The target was a SCAN box domain-containing protein from Lophotrochozoa.

Target sequence: MAQSCPEREMQCVTHWFKSWSPFQKQDFLKDLLDKLVPNNIDSLFDSMKSLGVSDRLPSIFQCQLKLFSEWFSEWSDAERNDFLLKLRVVDSDFVNRFEEEAHKLTSLAPT

Starting nanobody, numbered sequentially along its chain: QLQLVESGGGLVQPGGSLRLSCEASGFIFSYNLMYWYRQAPGKQRELVAFIGTGGNTDYADSVKGRFTISRDNAKNTVYLQMNSLRPEDTAIYYCVTGNLARSGGKPYWGKGTPVTVSS

Predicted structure:
């Protein structure tokens, strides 16, 4: 298939991810959990509140997370799954950790 | 069209072994987290084992060291090897799939396969 807008967006996020520090990857992990595990809304709020307290202008990383959030919200199920597979190619340990944390948050039943 | 077909349940004596299988169809298996849940009579459903898209696993404390989950993406199949079975393992075992993508995130449950452990 010709390269679509979501494909370019995914390449952009994976490129940023490769340059992120371990602390930035940890913040990205929390953001991704908030997007994919619905009963954890307080950590997204805490993350955004922390940004407002410590920084008068958003950092480049904060802008990248905002763009990712906007793009991710518009991606189809198939595009989101494709993104997770691309991320696994870049950092398999990160995706393993993400999936392990996600299932712990849904420990009773995935209803 | 989505289907999860469990097999391998039955009656077994304490200390015995069973291997459950779950064959999946109607979705892209490699995108999905796979689970085994169980429900004993009069109890809530509980997670038994998890296997992620990269083969990463986790287990309920009550089955660690006795049960092993595995997946074969080429065969669209997830397995649960159950060793050293105890009477408290008696339950209906459900194969469950979940996709973390938002619009397809509702989990799908198999019909279940009964396992009875008694002398």
């Amino acid at each position: 298939m010709a390269q679509s807008c979501p494909e370019r967006e995914m390449q952009c996020v994976t490129h940023w991810f490769k340059s992120w520090s371990p602390f930035q990857k940890q913040d990205f992990l929390k953001d991704l959990l908030d997007k994919l595990v619905p009963n954890n809304i307080d950590s997204l709020f805490d993350s955004m509140k922390s940004l407002g307290v410590s920084d008068r202008l958003p950092s480049i990383f904060q802008c990248q997370l905002k763009l990712f959030s906007e793009w991710f919200s518009e991606w189809s199920d198939a595009e989101r799954n494709d993104f997770l597979l691309k991320l696994r190619v870049v950092d398999s340990d990160f995706v393993n950790r993400f999936e392990e944390e996600a299932h712990k948050l849904t420990s009773l039943a995935p209803t | 069209q989505l289907q999860l077909v469990e097999s391998g349940g039955g009656l077994v004596q304490p200390g015995g072994s069973l291997r459950l299988s779950c064959e999946a169809s109607g979705f892209i298996f490699s995108y999905n987290l796979m689970y085994w849940y169980r429900q004993a009579p009069g109890k809530q459903r509980e997670l038994v084992a998890f296997i992620g898209t990269g083969g990463n696993t986790d287990y309920a404390d009550s089955v660690k060291g006795r049960f092993t989950i595995s997946r074969d993406n080429a065969k669209n199949t997830v397995y649960l090897q159950m060793n050293s079975l105890r009477p408290e393992d008696t339950a209906i075992y459900y194969c469950v799939t979940g996709n973390l993508a938002r619009s397809g995130g509702k989990p799908y449950w198999g019909k279940g396969t009964p396992v009875t452990v008694s002398s």

Structures and binding outcomes alike came from prediction, and nothing was measured.

The first candidate changed the binder's leucine 33 to threonine, glycine 52 to glutamate and glycine 54 to aspartate. It was far inferior by the score to its parent, the starting design. Leu33 in CDR1 had rested against target Glu99, which both CDR2 glycines also grazed. The candidate had no reliable placement on the target, but two new carboxylates so near that glutamate may have been repelled.

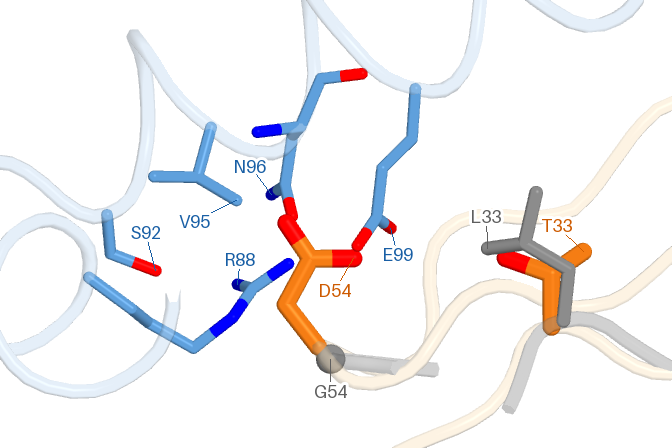
Leucine 33 to threonine and glycine 54 to aspartate are laid onto the parent's pose, with old side chains gray, new ones orange and target residues, including Arg88, Asn96 and Glu99, blue. Dashes in these pictures mark polar contacts in a single prediction; only those that persist from model to model count as bonds in the text.

Changing tyrosine 31 to valine, asparagine 56 to glycine and serine 103 to glycine gave a large predicted loss. In the parent, Tyr31 lay against target Asn81 and Leu85, Asn56 met target Asn96, and Ser103 hydrogen-bonded to target Asp77. No dependable complex emerged. Trimming all three CDRs at once may have removed more support than this parent could spare.

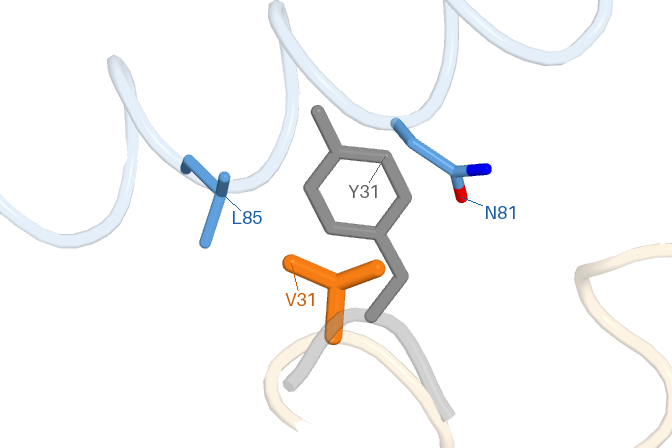
Tyrosine 31 to valine is overlaid on the parent's pose beside target Asn81 and Leu85.

With asparagine 56 to lysine and alanine 101 to histidine, the modelled interface deteriorated sharply. Ala101 in CDR3 had sat against target Arg80 and Asn81, and Asn56 in CDR2 against target Asn96. A polar ring may have suited the alanine's site poorly, although the binding geometry was too uncertain to separate its effect from the lysine's.

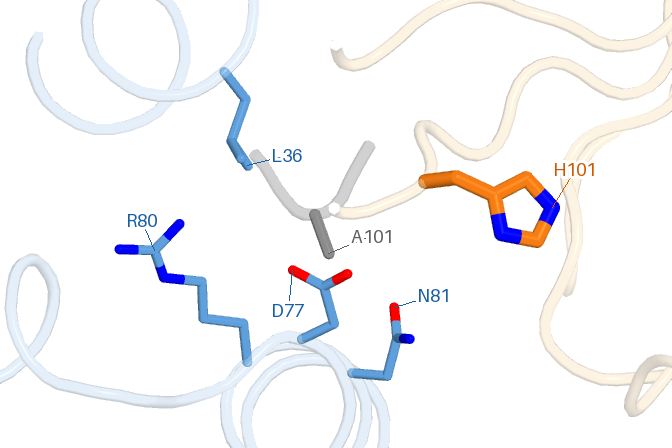
Alanine 101 to histidine is set on the parent's pose among target Leu36, Asp77, Arg80 and Asn81.

The next candidate combined phenylalanine 50 to valine with aspartate 58 to isoleucine and scored far below the parent. Both original CDR2 residues had engaged target His103: the aspartate hydrogen-bonded to it, while the ring covered it along with target Glu99 and Glu100. The new contacts could not be established, but these branched aliphatic side chains offered neither an aromatic face nor a hydrogen-bond partner, which plausibly loosened the hold on the histidine.

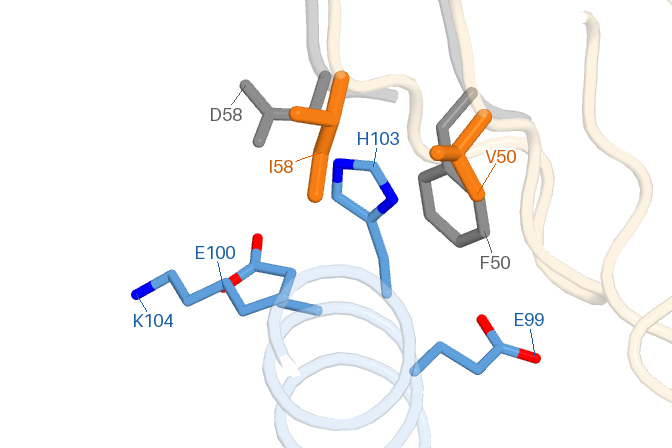
Phenylalanine 50 to valine and aspartate 58 to isoleucine appear with target Glu99, Glu100, His103 and Lys104.

Threonine 53 to alanine, paired with aspartate 58 to asparagine, brought a large predicted loss. Thr53 in CDR2 had hydrogen-bonded to target Arg88 and Glu99 through its hydroxyl, a group alanine lacks. Asparagine kept the aspartate's shape but removed the charge facing target His103. Either change could have weakened a polar anchor, and the prediction did not settle on a pose.

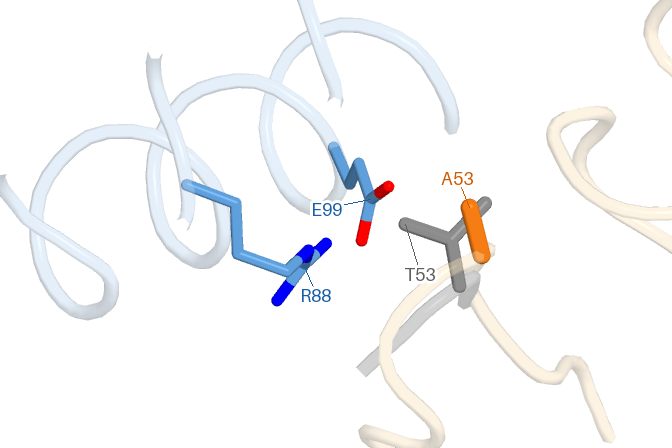
Threonine 53 to alanine is shown beside target Arg88 and Glu99.

A candidate carrying phenylalanine 50 to tyrosine and alanine 101 to lysine was far inferior by the score. It added a hydroxyl to the ring that had faced target His103, and a positive charge where the binder's alanine had met target Arg80. Repulsion from that arginine was a reasonable explanation, though there was no trustworthy complex to check it against.

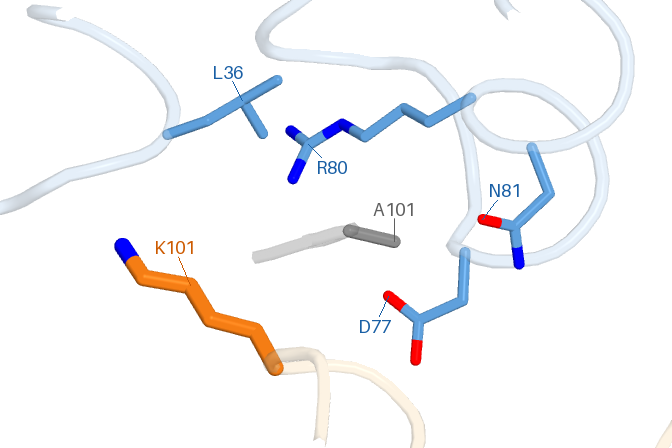
Alanine 101 to lysine is laid onto the parent's pose near target Leu36, Asp77, Arg80 and Asn81.

When phenylalanine 50 to tyrosine came with serine 103 to lysine, the modelled interface deteriorated. The binder's Tyr50 still lay against target His103 but no longer against Glu99 or Glu100. In CDR3, Lys103 leaned on target Arg80 and gave up the serine's hydrogen bonds to target Asp77. New packing of binder Leu100 on target Glu99, and binder Arg102 on target Asp77, apparently did not compensate.

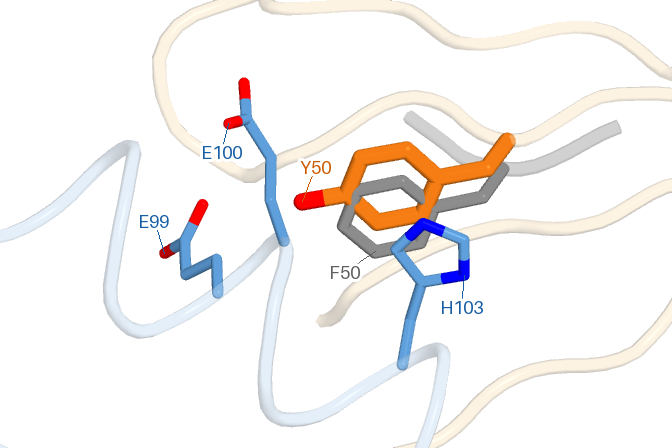
Phenylalanine 50 to tyrosine is drawn with target Glu99, Glu100 and His103.

Two CDR3 substitutions, asparagine 99 to valine and glycine 104 to lysine, produced a predicted loss. The binder's Asn99 had brushed target Asn81, whereas neither new side chain kept a consistent contact. Binder Ser103 also lost its backbone hydrogen bond to target Asp77, suggesting that the cost came indirectly, through the shape of the loop.

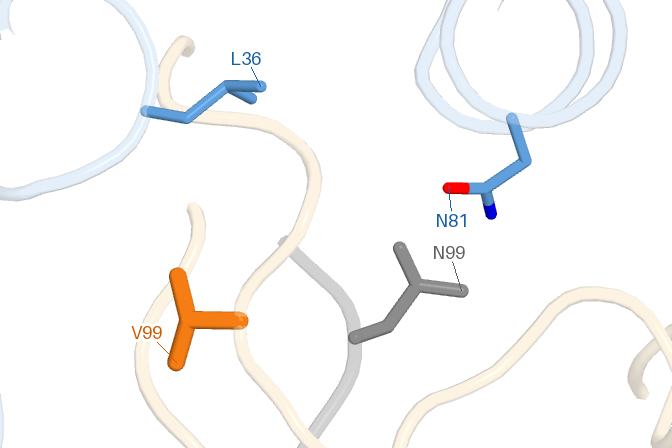
Asparagine 99 to valine appears near target Leu36 and Asn81.

Changing tyrosine 31 to serine and asparagine 56 to tyrosine made the modelled interface deteriorate severely. Serine offered little surface to replace the ring against target Asn81 and Leu85, and the new tyrosine enlarged the side chain that had met target Asn96. Lost hydrophobic packing on the leucine may have mattered, but the binder could not be positioned with confidence.

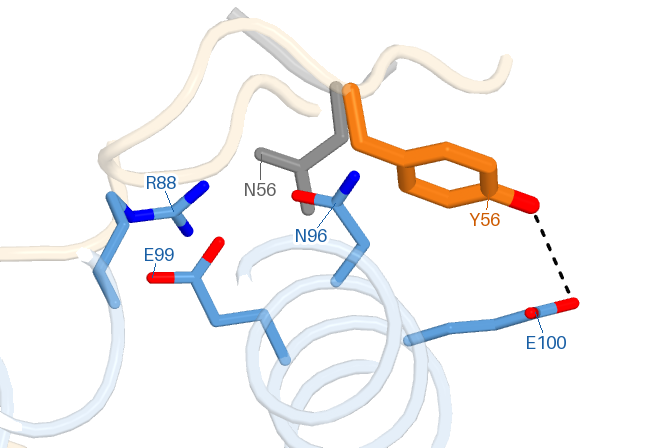
Asparagine 56 to tyrosine is shown with target Arg88, Asn96, Glu99 and Glu100.

Asparagine 56 to proline together with arginine 102 to tryptophan was far inferior by the score. Proline would have constrained the CDR2 backbone beside target Asn96, while tryptophan removed a positive CDR3 side chain that had only skimmed target Asp77. No reliable pose resulted, and these modest parent contacts did not explain so large a drop.

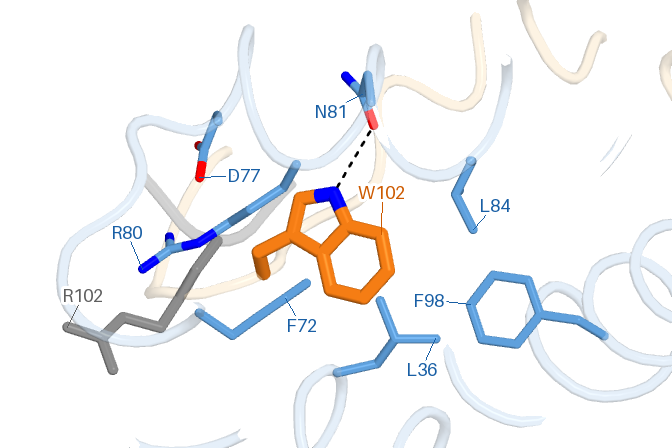
Arginine 102 to tryptophan is drawn with target residues including Phe72, Asp77, Arg80 and Asn81.

For tyrosine 31 to phenylalanine with asparagine 99 to leucine, the predicted loss was large. Both substitutions stripped polar groups from binder residues near target Asn81, a hydroxyl in CDR1 and an amide in CDR3, while roughly preserving size. That part of the target may have needed a polar partner, although the candidate's own contacts remained unresolved.

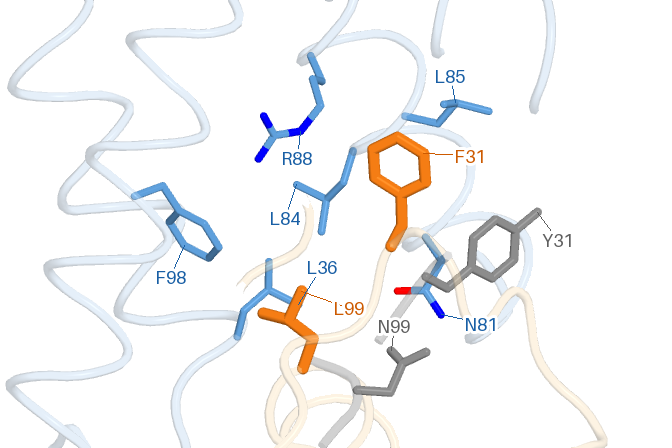
Tyrosine 31 to phenylalanine and asparagine 99 to leucine appear with target residues including Leu36, Asn81 and Leu85.

The candidate with asparagine 56 to leucine and glycine 104 to methionine was inferior by the score. Binder Leu56 kept the contact with target Asn96 and extended to target Glu100, and Met104 in CDR3 just reached target Asp77. The added contacts did not account for the decline, though placing nonpolar side chains beside carboxylates may have carried a cost.

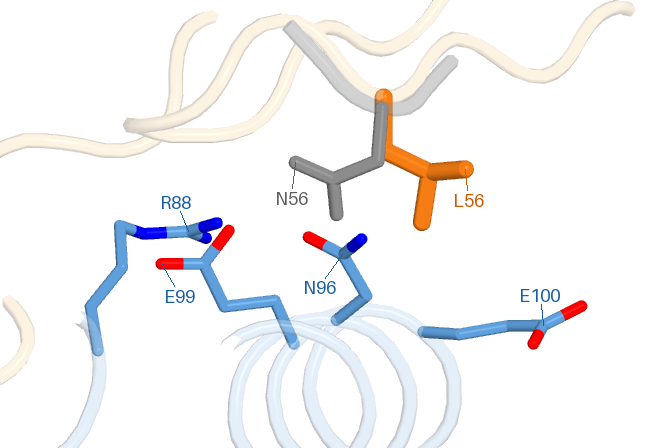
Asparagine 56 to leucine is shown among target Arg88, Asn96, Glu99 and Glu100.

Adjacent CDR2 substitutions, threonine 53 to arginine and glycine 54 to tryptophan, led to a steep predicted loss. In the parent this turn lay close to target Arg88, Asn96 and Glu99, held by the threonine's hydrogen bonds. The candidate found no convincing fit, perhaps because it crowded the turn and replaced the hydroxyl with a positive charge beside the target's arginine.

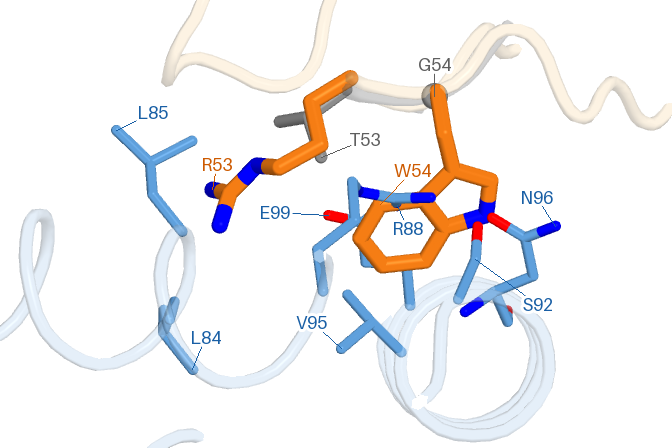
Threonine 53 to arginine and glycine 54 to tryptophan are overlaid on the parent's pose near target Leu85, Arg88, Asn96 and Glu99.

After phenylalanine 50 to threonine and glycine 54 to tyrosine, the modelled interface deteriorated greatly. The binder lost the ring that had covered target His103 and gained one where its backbone had passed close to target Arg88 and Asn96. With the pose uncertain, lost packing and a crowded turn were both plausible causes.

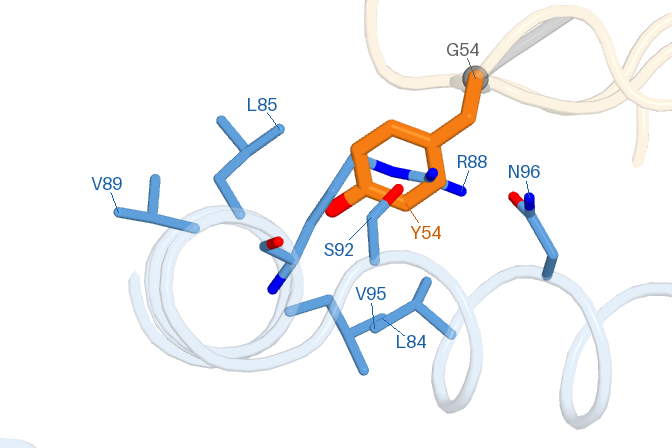
Glycine 54 to tyrosine is set on the parent's pose near target Arg88, Ser92, Val95 and Asn96.

Another candidate changed glycine 54 to lysine, alanine 101 to tyrosine and serine 103 to threonine, and was far inferior by the score. Judged from the parent, since the candidate had no secure pose, lysine would have approached target Arg88, tyrosine would have brought a phenolic hydroxyl into the site by target Arg80 and Asn81, and threonine would have added a methyl beside target Asp77. Their effects could not be separated.

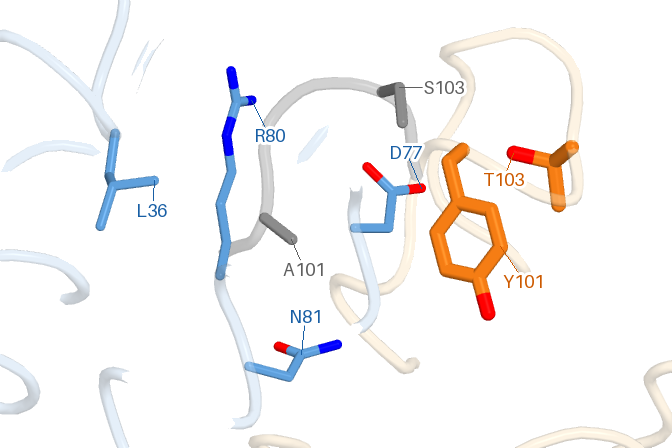
Alanine 101 to tyrosine and serine 103 to threonine are laid onto the parent's pose with target Leu36, Asp77, Arg80 and Asn81.

Changing glycine 98 to isoleucine and alanine 101 to phenylalanine gave a predicted gain, and this candidate became the parent. The binder's Phe101 retained the alanine's contacts with target Arg80 and Asn81 and also reached target Leu36, Phe72, Leu84 and Phe98. Binder Ile98 rested on target Thr106, where glycine had made no lasting contact, and binder Tyr31 gained a hydrogen bond to target Asp82.

The phenyl ring appeared to fill a hydrophobic pocket that alanine was too short to use. Such a pocket would also suit the more polar histidine, lysine and tyrosine less well. Each of these had come with other substitutions, however, and the gain could not be divided between the isoleucine and the phenylalanine.

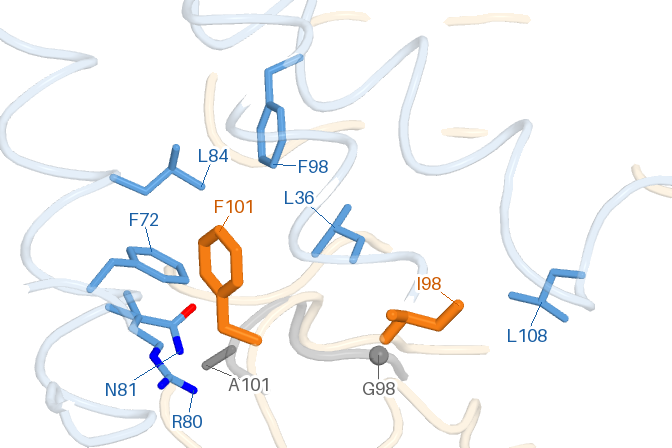
Alanine 101 to phenylalanine and glycine 98 to isoleucine appear with target residues including Leu36, Phe72, Leu84, Phe98 and Leu108.

On this parent, tyrosine 31 to valine with arginine 102 to serine was superior by the score, and both were carried forward. Binder Val31 preserved the packing against target Asn81 and Leu85 but lost the hydrogen bond to target Asp82. Binder Ser102 lightly touched target Asp77 and Asn81, and binder Asn56 gained a hydrogen bond to target Glu100. These small shifts did not clearly explain the gain. The same valine had earlier been part of a large loss, so its accompanying substitutions or the parent evidently mattered.

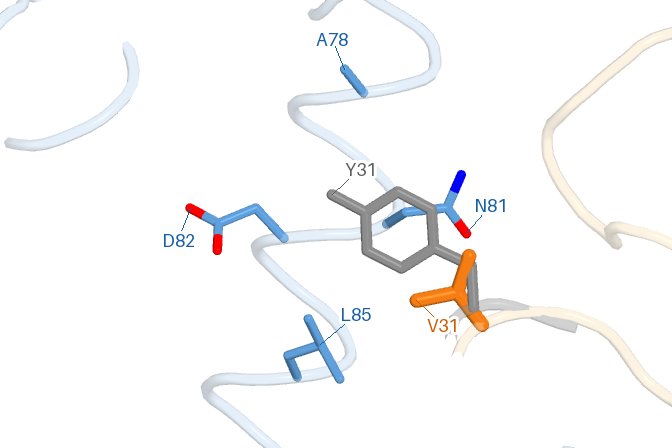
Tyrosine 31 to valine is shown beside target Ala78, Asn81, Asp82 and Leu85.

With threonine 53 to serine, asparagine 56 to serine and serine 103 to glycine, the modelled interface improved, giving a new parent. Binder Ser53 kept the side-chain hydrogen bonds to target Arg88 and Glu99 and the backbone bond to Glu99. Set beside the alanine and arginine candidates, this suggested that the hydroxyl mattered more than threonine's methyl. Binder Ser56 lay against target Glu100 without the asparagine's hydrogen bond or its contact with target Asn96. In CDR3, Ser103 had by now only grazed target Asp77, so glycine probably sacrificed little, and neighboring Ser102 settled against that aspartate.

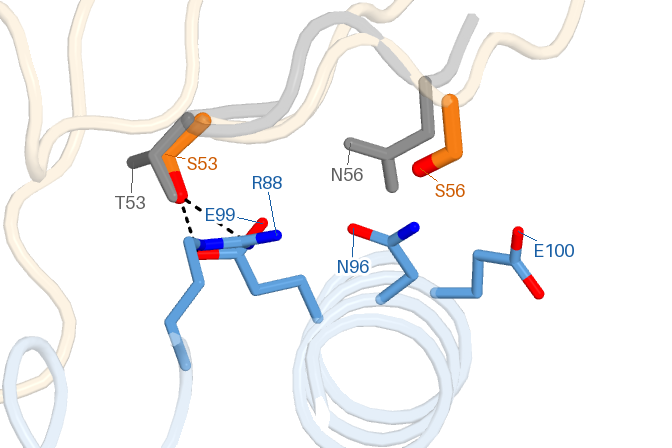
Threonine 53 to serine and asparagine 56 to serine are drawn with target Arg88, Asn96, Glu99 and Glu100.

Combining asparagine 99 to leucine, phenylalanine 101 to arginine and serine 102 to lysine caused a large predicted loss, so the parent was retained. Binder Asn99 and Ser102 had both hydrogen-bonded to target Asn81, and neither replacement did. Binder Arg101 lay against target Asp77, outside the hydrophobic pocket, while Lys102 met target Ser73 and Arg80. The nanobody shifted, its Leu100 leaving target Ala102 and its Gly105 forming a backbone-to-backbone hydrogen bond with target Leu36. Vacating the pocket and losing the bonds at its rim probably both contributed.

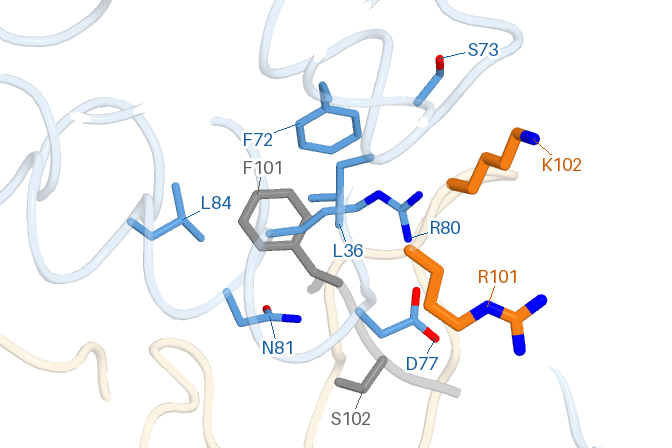
Phenylalanine 101 to arginine and serine 102 to lysine appear with target residues including Phe72, Ser73, Asp77, Arg80 and Asn81.

The best design overall was that retained parent, which carried Val31, Ser53, Ser56, Ile98, Phe101, Ser102 and Gly103. It was far superior to the start by the score, and its interface was predicted with confidence.

Final sequence: QLQLVESGGGLVQPGGSLRLSCEASGFIFSVNLMYWYRQAPGKQRELVAFIGSGGSTDYADSVKGRFTISRDNAKNTVYLQMNSLRPEDTAIYYCVTINLFSGGGKPYWGKGTPVTVSS

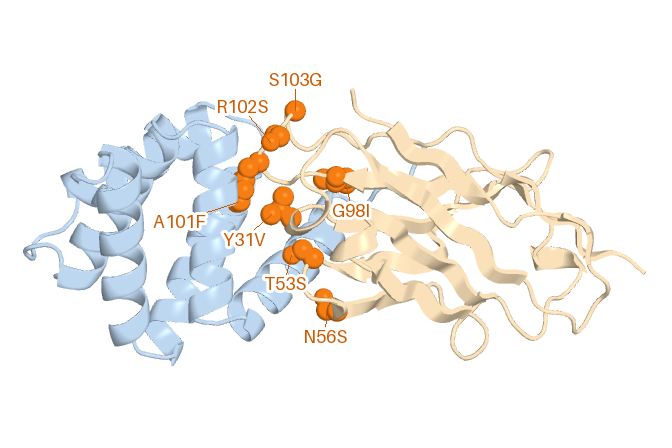
The whole final complex shows the target in pale blue and the binder in pale orange, with side chains that differ from the start as orange spheres.

The predictions favored a CDR3 with a hydrophobic center and polar edges. Binder Phe101 occupied the pocket formed by target Leu36, Phe72, Leu84 and Phe98, with binder Leu100 alongside on target Leu36, Phe98 and Ala102. The binder's small polar Asn99 and Ser102 hydrogen-bonded to target Asn81. Its Ile98, Pro107, Tyr35 and framework Tyr37 gathered around target Leu108, and a compact valine at binder position 31 sufficed against target Leu85.

In CDR2, the predictions favored a small hydroxyl side chain at position 53 for target Arg88 and Glu99, glycine at 54, and a small polar residue at 56 near target Glu100. Target His103 was best matched by the binder's Phe50 ring and hydrogen bonds from its Asp58 and Tyr35. Although every substitution was tested in combination, the predictions argued against charged or polar groups at binder position 101, large or charged residues at 53 and 54, aliphatic replacements for Asn99, and giving up Phe50 or Asp58.